Student: The target is a BAR domain-containing protein from Strongyloidea, possibly just one domain of it: MRKALETFQDFLPQDKAAQIAKICTILENAAKCKRDFQIKKRACIRHLRRFDSLEYKALAESRENFNQCVFSRFILARSAMDLAKHEVKQAKTTEQIERRAVLYQQQVEHFDEQCNKVIKLLEELPSIKTAHSKDLTELTRCSREYHLAMLALFK

The starting design is a 65-residue minibinder: MSDDKYEKVLKIAKRLQKDNPDEYKEFQKKYPGLSSEEVAFKFLAFLVQKFEKGEFSIYFLIIYG

In silico complex, binder last:
């Protein structure tokens, strides 16, 4: 009976057995890398989700109307500036050029104010700009580290 | 000049559009008469609102990453 077991083992090429062992090691290391990444990802996501509380939902309804107004005014200000610029280009007299240039400059200034409001809104998303930046940077770093580790395992 | 600030906001809006093509395509159907830039800014506003309502949004990985 020893011969049947040895015959079976003798028919497994040594290079095939070594390849299988290497693949199993790679898969075990890949599974560990994936588990480690999932743990870190869950920690980052948990920290980000604190904004779904009831208090934030009540505040979010009022702020939704404000934010829509800011973006709507930004879009309209761009269109008004573009129209005023076009009207300068269509002017036929020196007096028309002067008057329309003044109106155009006023629209440029108004549009700059609306740009500042949008940028401020994006930068002032509740203290999350710093905390989310840390969590997102860590998530990005973990994702890159995981990808590089997987590439190294499967070269 | 305000063009630099405009391009900064537009770049953010276009990046979010590029990274979320299926959601943007569905969103775009709501505004058939608007230019692509106008729709991109409305999509940015929509994503800001989802983020402020406490919905996790992978979309802000781009802004703050």

Where do they meet?

Tutor: On a helical face of the target. Binder helices 1 and 3 cover a hydrophobic patch that includes target Phe71, Phe74, Ile75, Val118, Ile119, Leu122 and Leu125, bordered by charged Arg63, Glu64, Arg78 and Asp112. All structures and binding effects here are computed predictions, not measurements.

Student: Each mutant is made from the best design so far, the template. What does F41K/L61H do?

Tutor: It is predicted to be damaging. Binder Phe41 rests against target Phe74 and Ile75, while binder Leu61 has no stable contact. The mutant cannot be placed reliably. A charge on that patch is a plausible cause, though neither mutation is tested alone.

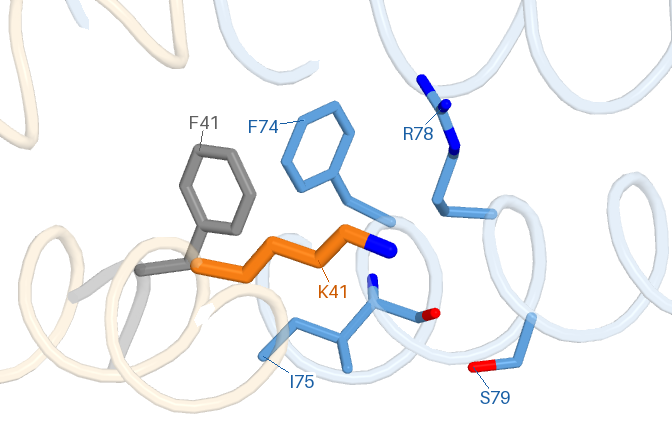
F41K overlaid on the template's pose near target Phe74, Ile75 and Arg78, with the old side chain gray, the new one orange and target residues blue. Each close-up shows one of several predicted models, with close polar atoms joined by dashes; the text counts only contacts that most of the models share.

Student: And A45N/S57D?

Tutor: The modelled interface improves, and this becomes the template. Binder Asn45 lies against target Phe71 as alanine did, and loop position 57 has no steady partner before or after. Binder Ser2 gains a hydrogen bond to target Asp112 while helix 1 loses some packing, so the contacts leave the gain unexplained.

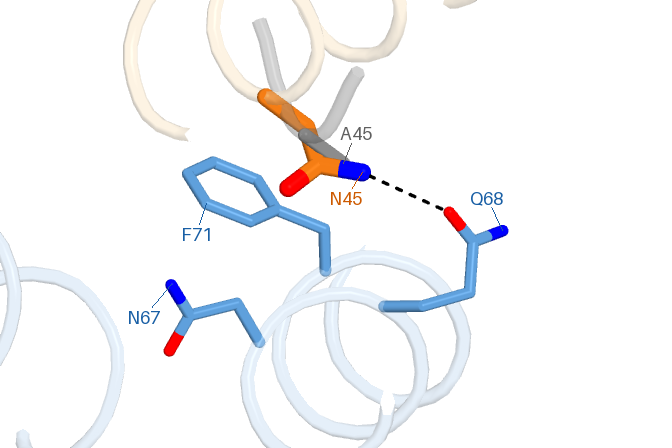
A45N beside target Asn67, Gln68 and Phe71.

Student: What about F41Y/L61N?

Tutor: It is expected to hurt badly. Binder Leu61 only grazed target Lys129, whereas Phe41 sat on the hydrophobic patch, and now no trustworthy pose emerges. Tyrosine's hydroxyl may be unwelcome there, or losing leucine may unsettle helix 4.

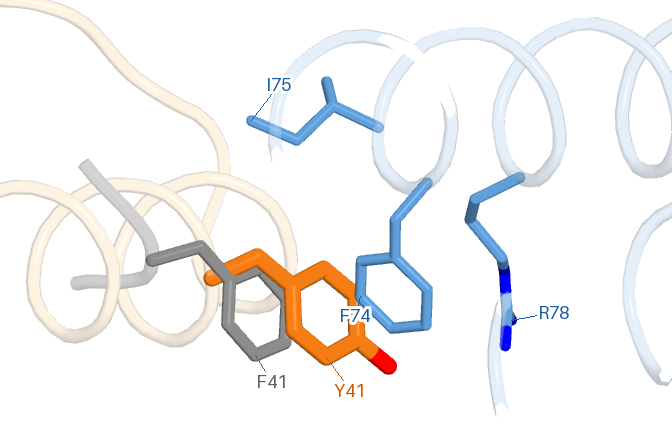
F41Y beside target Phe74, Ile75 and Arg78.

Student: How does V48E/K53S fare?

Tutor: It is a far poorer predicted binder, with no dependable pose. Binder Val48 touched target Leu125, and binder Lys53 formed a salt bridge with target Glu64. Burying a carboxylate and removing that bridge could both be costly.

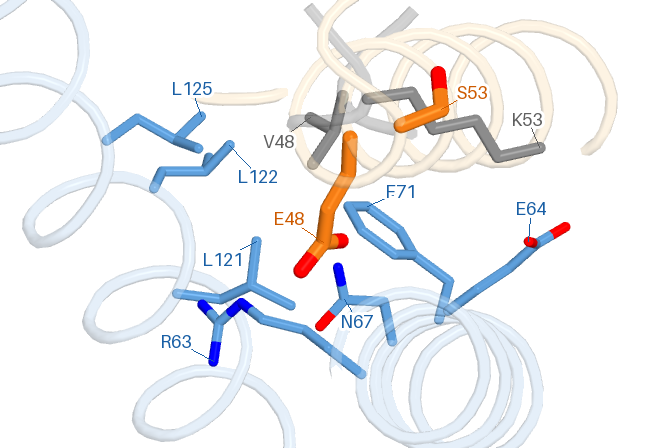
V48E/K53S overlaid on the template's pose near target Glu64, Phe71 and Leu125.

Student: And M1Y/F41M?

Tutor: The modelled interface deteriorates sharply, leaving the binder's placement uncertain. Binder Met1 merely brushed target Asp112, so suspicion falls on position 41, where flexible methionine may fit less well than the ring.

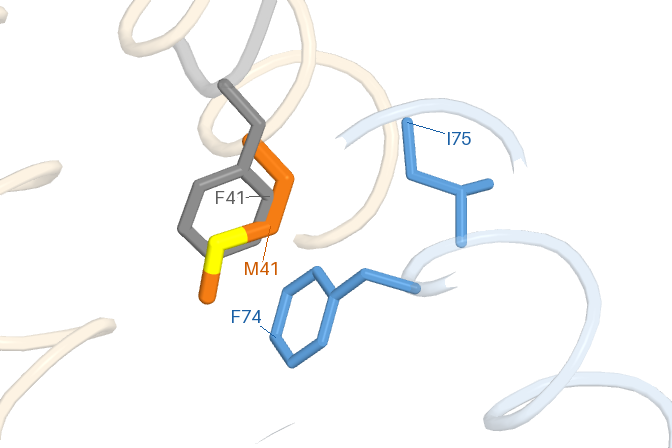
F41M beside target Phe74 and Ile75.

Student: What happens with I12L/E38L?

Tutor: It is inferior by the score. Binder Leu12 meets target Ile119 and Leu122, where isoleucine hardly reached the latter, but binder Leu38 loses glutamate's contact with target Ile75. The pose shifts and binder Asn45 leaves target Phe71, so the losses apparently outweigh the new packing.

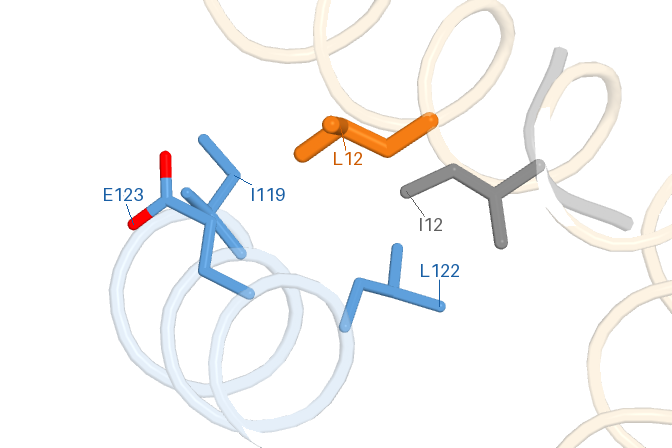
I12L beside target Ile119, Leu122 and Glu123.

Student: And V9I/Q49N?

Tutor: This pair is predicted to be advantageous and is carried forward. Binder Ile9 keeps valine's contacts with target Phe74 and Val118 and adds Cys115 and Ile119. Binder Asn49 stays against target Glu64 and adds a hydrogen bond to Asn67. Fuller hydrophobic packing, the shorter amide's placement, or both may contribute.

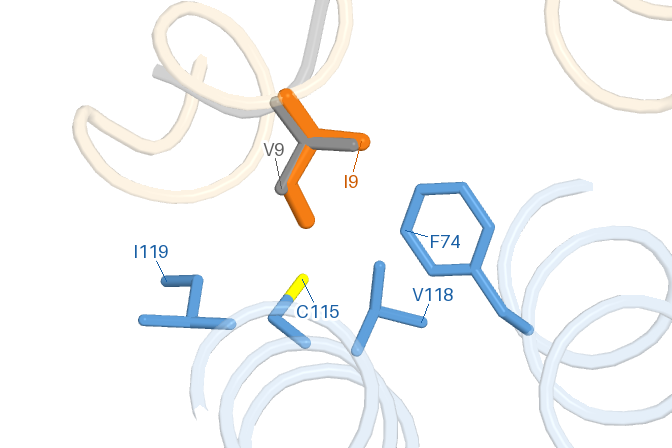
V9I among target Phe74, Cys115, Val118 and Ile119.

Student: What does F41N/V48H do?

Tutor: It is predicted to be severely damaging, and no convincing complex forms. Binder Phe41 covered target Phe74 and Ile75, and binder Val48 lay against target Leu121 and Leu125. Polar replacements probably suit these greasy surfaces poorly.

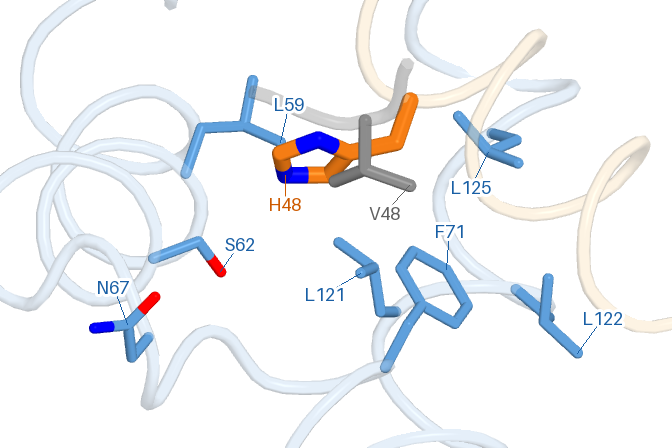
V48H near target Phe71, Leu121, Leu122 and Leu125.

Student: How about Y6E/I12M?

Tutor: It is expected to hurt. Binder Glu6 forms a salt bridge with target Arg78 and still touches Phe111, but loses tyrosine's contact with Phe74. Binder Met12 reaches target Leu122 and Glu123, and the pose moves. A new charge pair may not repay the lost aromatic packing.

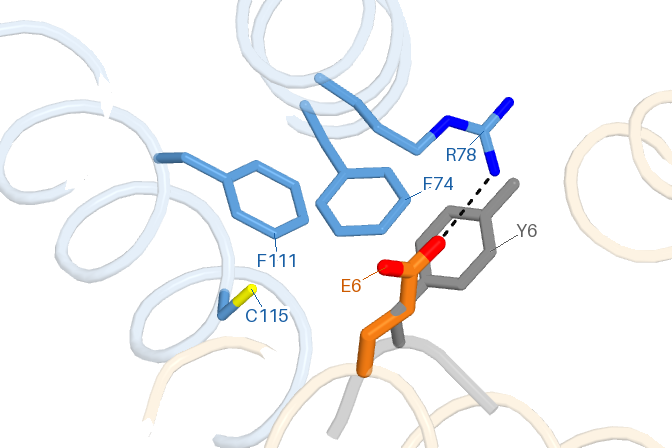
Y6E beside target Phe74, Arg78 and Phe111.

Student: And F41I/I63N?

Tutor: It is predicted to be tolerated, about level with the template, which stays. Binder Ile41 preserves the contacts with target Phe74 and Ile75, and binder position 63 has no lasting contact either way. An aromatic ring thus seems dispensable at 41, at least in this combination.

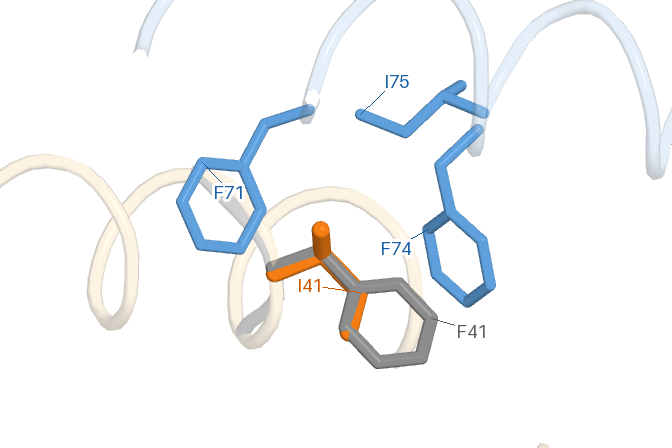
F41I beside target Phe71, Phe74 and Ile75.

Student: What about F41I/L44I?

Tutor: It is far inferior by the score. Binder Ile44 touches target Phe71 and Leu122 as leucine did, and binder Ile41 adds target Phe71, but the pose shifts and binder Phe51 and Glu52 lose packing on target Ile128 and Leu125, respectively. Since F41I was tolerated with another partner, L44I or the combination looks responsible, perhaps because branching near the backbone alters how helix 3 sits.

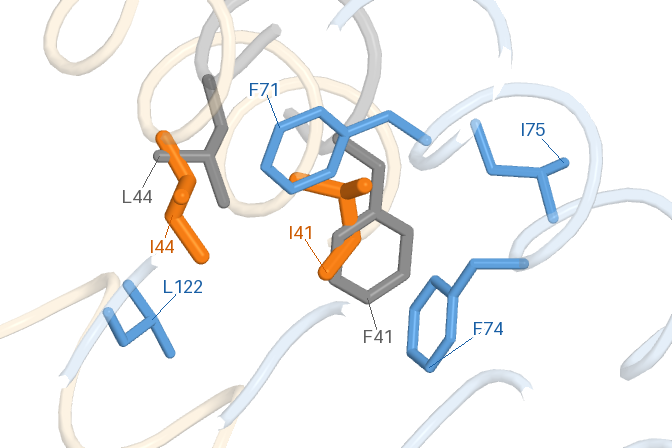
F41I/L44I against target Phe71, Phe74, Ile75 and Leu122.

Student: How does I9A/F60Y fare?

Tutor: It is a much poorer predicted binder and has no reliable placement. Alanine is probably too small for the space binder Ile9 filled around target Val118. Binder Phe60 touched target Leu125, where an added hydroxyl could also interfere.

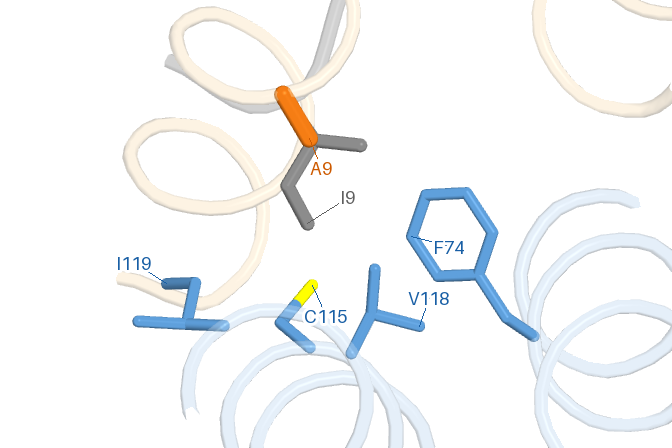
I9A overlaid on the template's pose near target Phe74, Cys115, Val118 and Ile119.

Student: And F41Y/N45G?

Tutor: The modelled interface deteriorates greatly. Binder Tyr41 retains the contacts with target Phe74 and Ile75, but binder Gly45 scarcely reaches target Phe71, which binder Val48 now touches. Glycine may weaken helix 3, though tyrosine at 41 has now featured in two large setbacks.

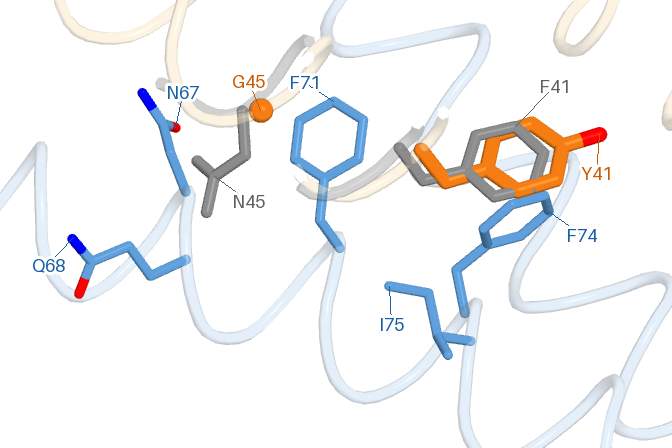
F41Y/N45G near target Phe71, Phe74 and Ile75.

Student: What does N45Y/Y64F do?

Tutor: It is predicted to be damaging. Binder Tyr45 keeps target Phe71 and adds Asn67 and Gln68, while binder Phe64 loses tyrosine's faint touch on target Glu123 and Pro126. The contacts give no clear reason for the decline.

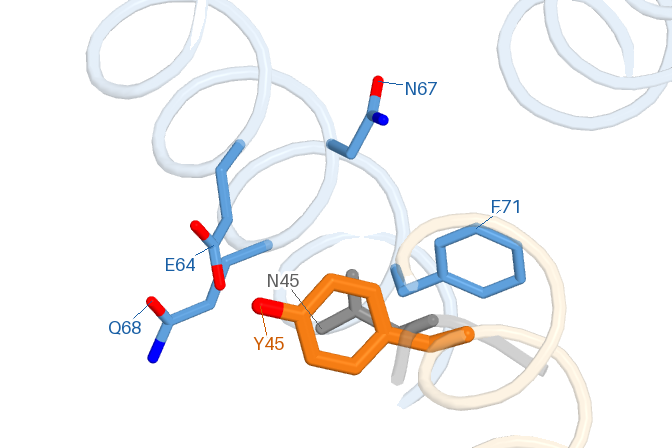
N45Y beside target Asn67, Gln68 and Phe71.

Student: And M1V/K5R?

Tutor: It is a poorer predicted binder. Binder position 1 stays free of stable contacts. Binder Arg5 keeps lysine's salt bridge to target Asp112 and hydrogen bond to Asn116 but loses Cys115, and binder Phe51 leaves target Ile128. The slimmer lysine may fit better.

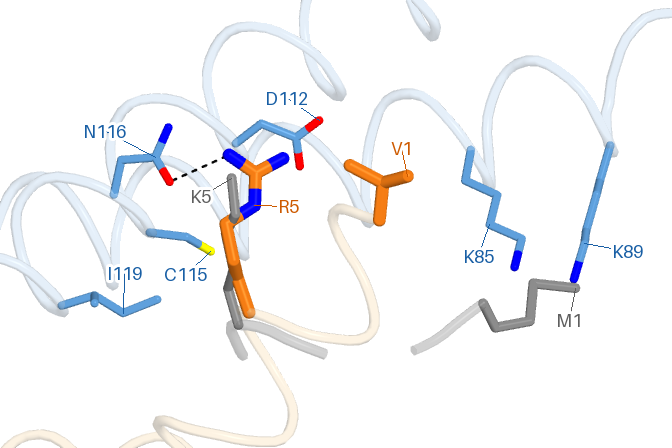
M1V/K5R near target Asp112, Cys115, Asn116 and Ile119.

Student: What about D3E/Y59N?

Tutor: It is expected to help and becomes the template. Binder Asp3 had no steady partner, whereas the longer Glu3 forms a salt bridge with target Arg78. That plausibly explains the gain, although Y59N, in a loop position without stable target contact, cannot be excluded.

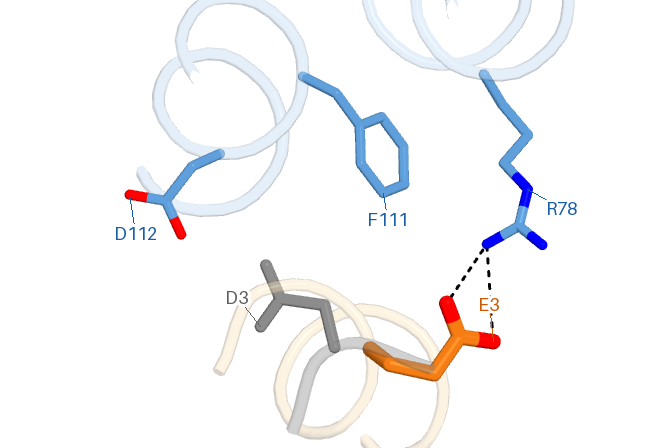
D3E near target Arg78, Phe111 and Asp112.

Student: Which design is best overall?

Tutor: That one, which carries D3E/V9I/A45N/Q49N/S57D/Y59N and is a far better predicted binder than the start: MSEDKYEKILKIAKRLQKDNPDEYKEFQKKYPGLSSEEVAFKFLNFLVNKFEKGEFDINFLIIYG

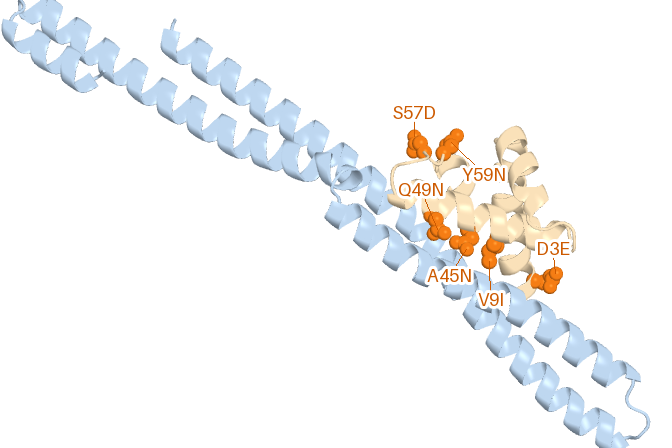
The final complex, with the target pale blue, the binder pale orange and side chains that differ from the start as orange spheres.

Student: So what does this target want from a binder?

Tutor: The predictions favor a closely fitted hydrophobic centre: binder Tyr6 and Ile9 around target Phe74, binder Phe41 (or possibly isoleucine) on target Phe74 and Ile75, binder Leu44 on target Phe71 and Leu122, and binder Val48 and Phe60 on target Leu125.

At the rim they favor polar side chains of suitable length, with binder Glu3, Lys5, Glu52 and Lys53 pairing with target Arg78, Asp112, Arg63 and Glu64, respectively, and binder Asn49 bonding to target Asn67.

They disfavor charged or polar residues at binder positions 41 and 48, tyrosine or methionine at 41, isoleucine at 44, glycine or tyrosine at 45, and smaller side chains at 6 and 9. Because the mutations all come in pairs, each single-position preference remains an inference.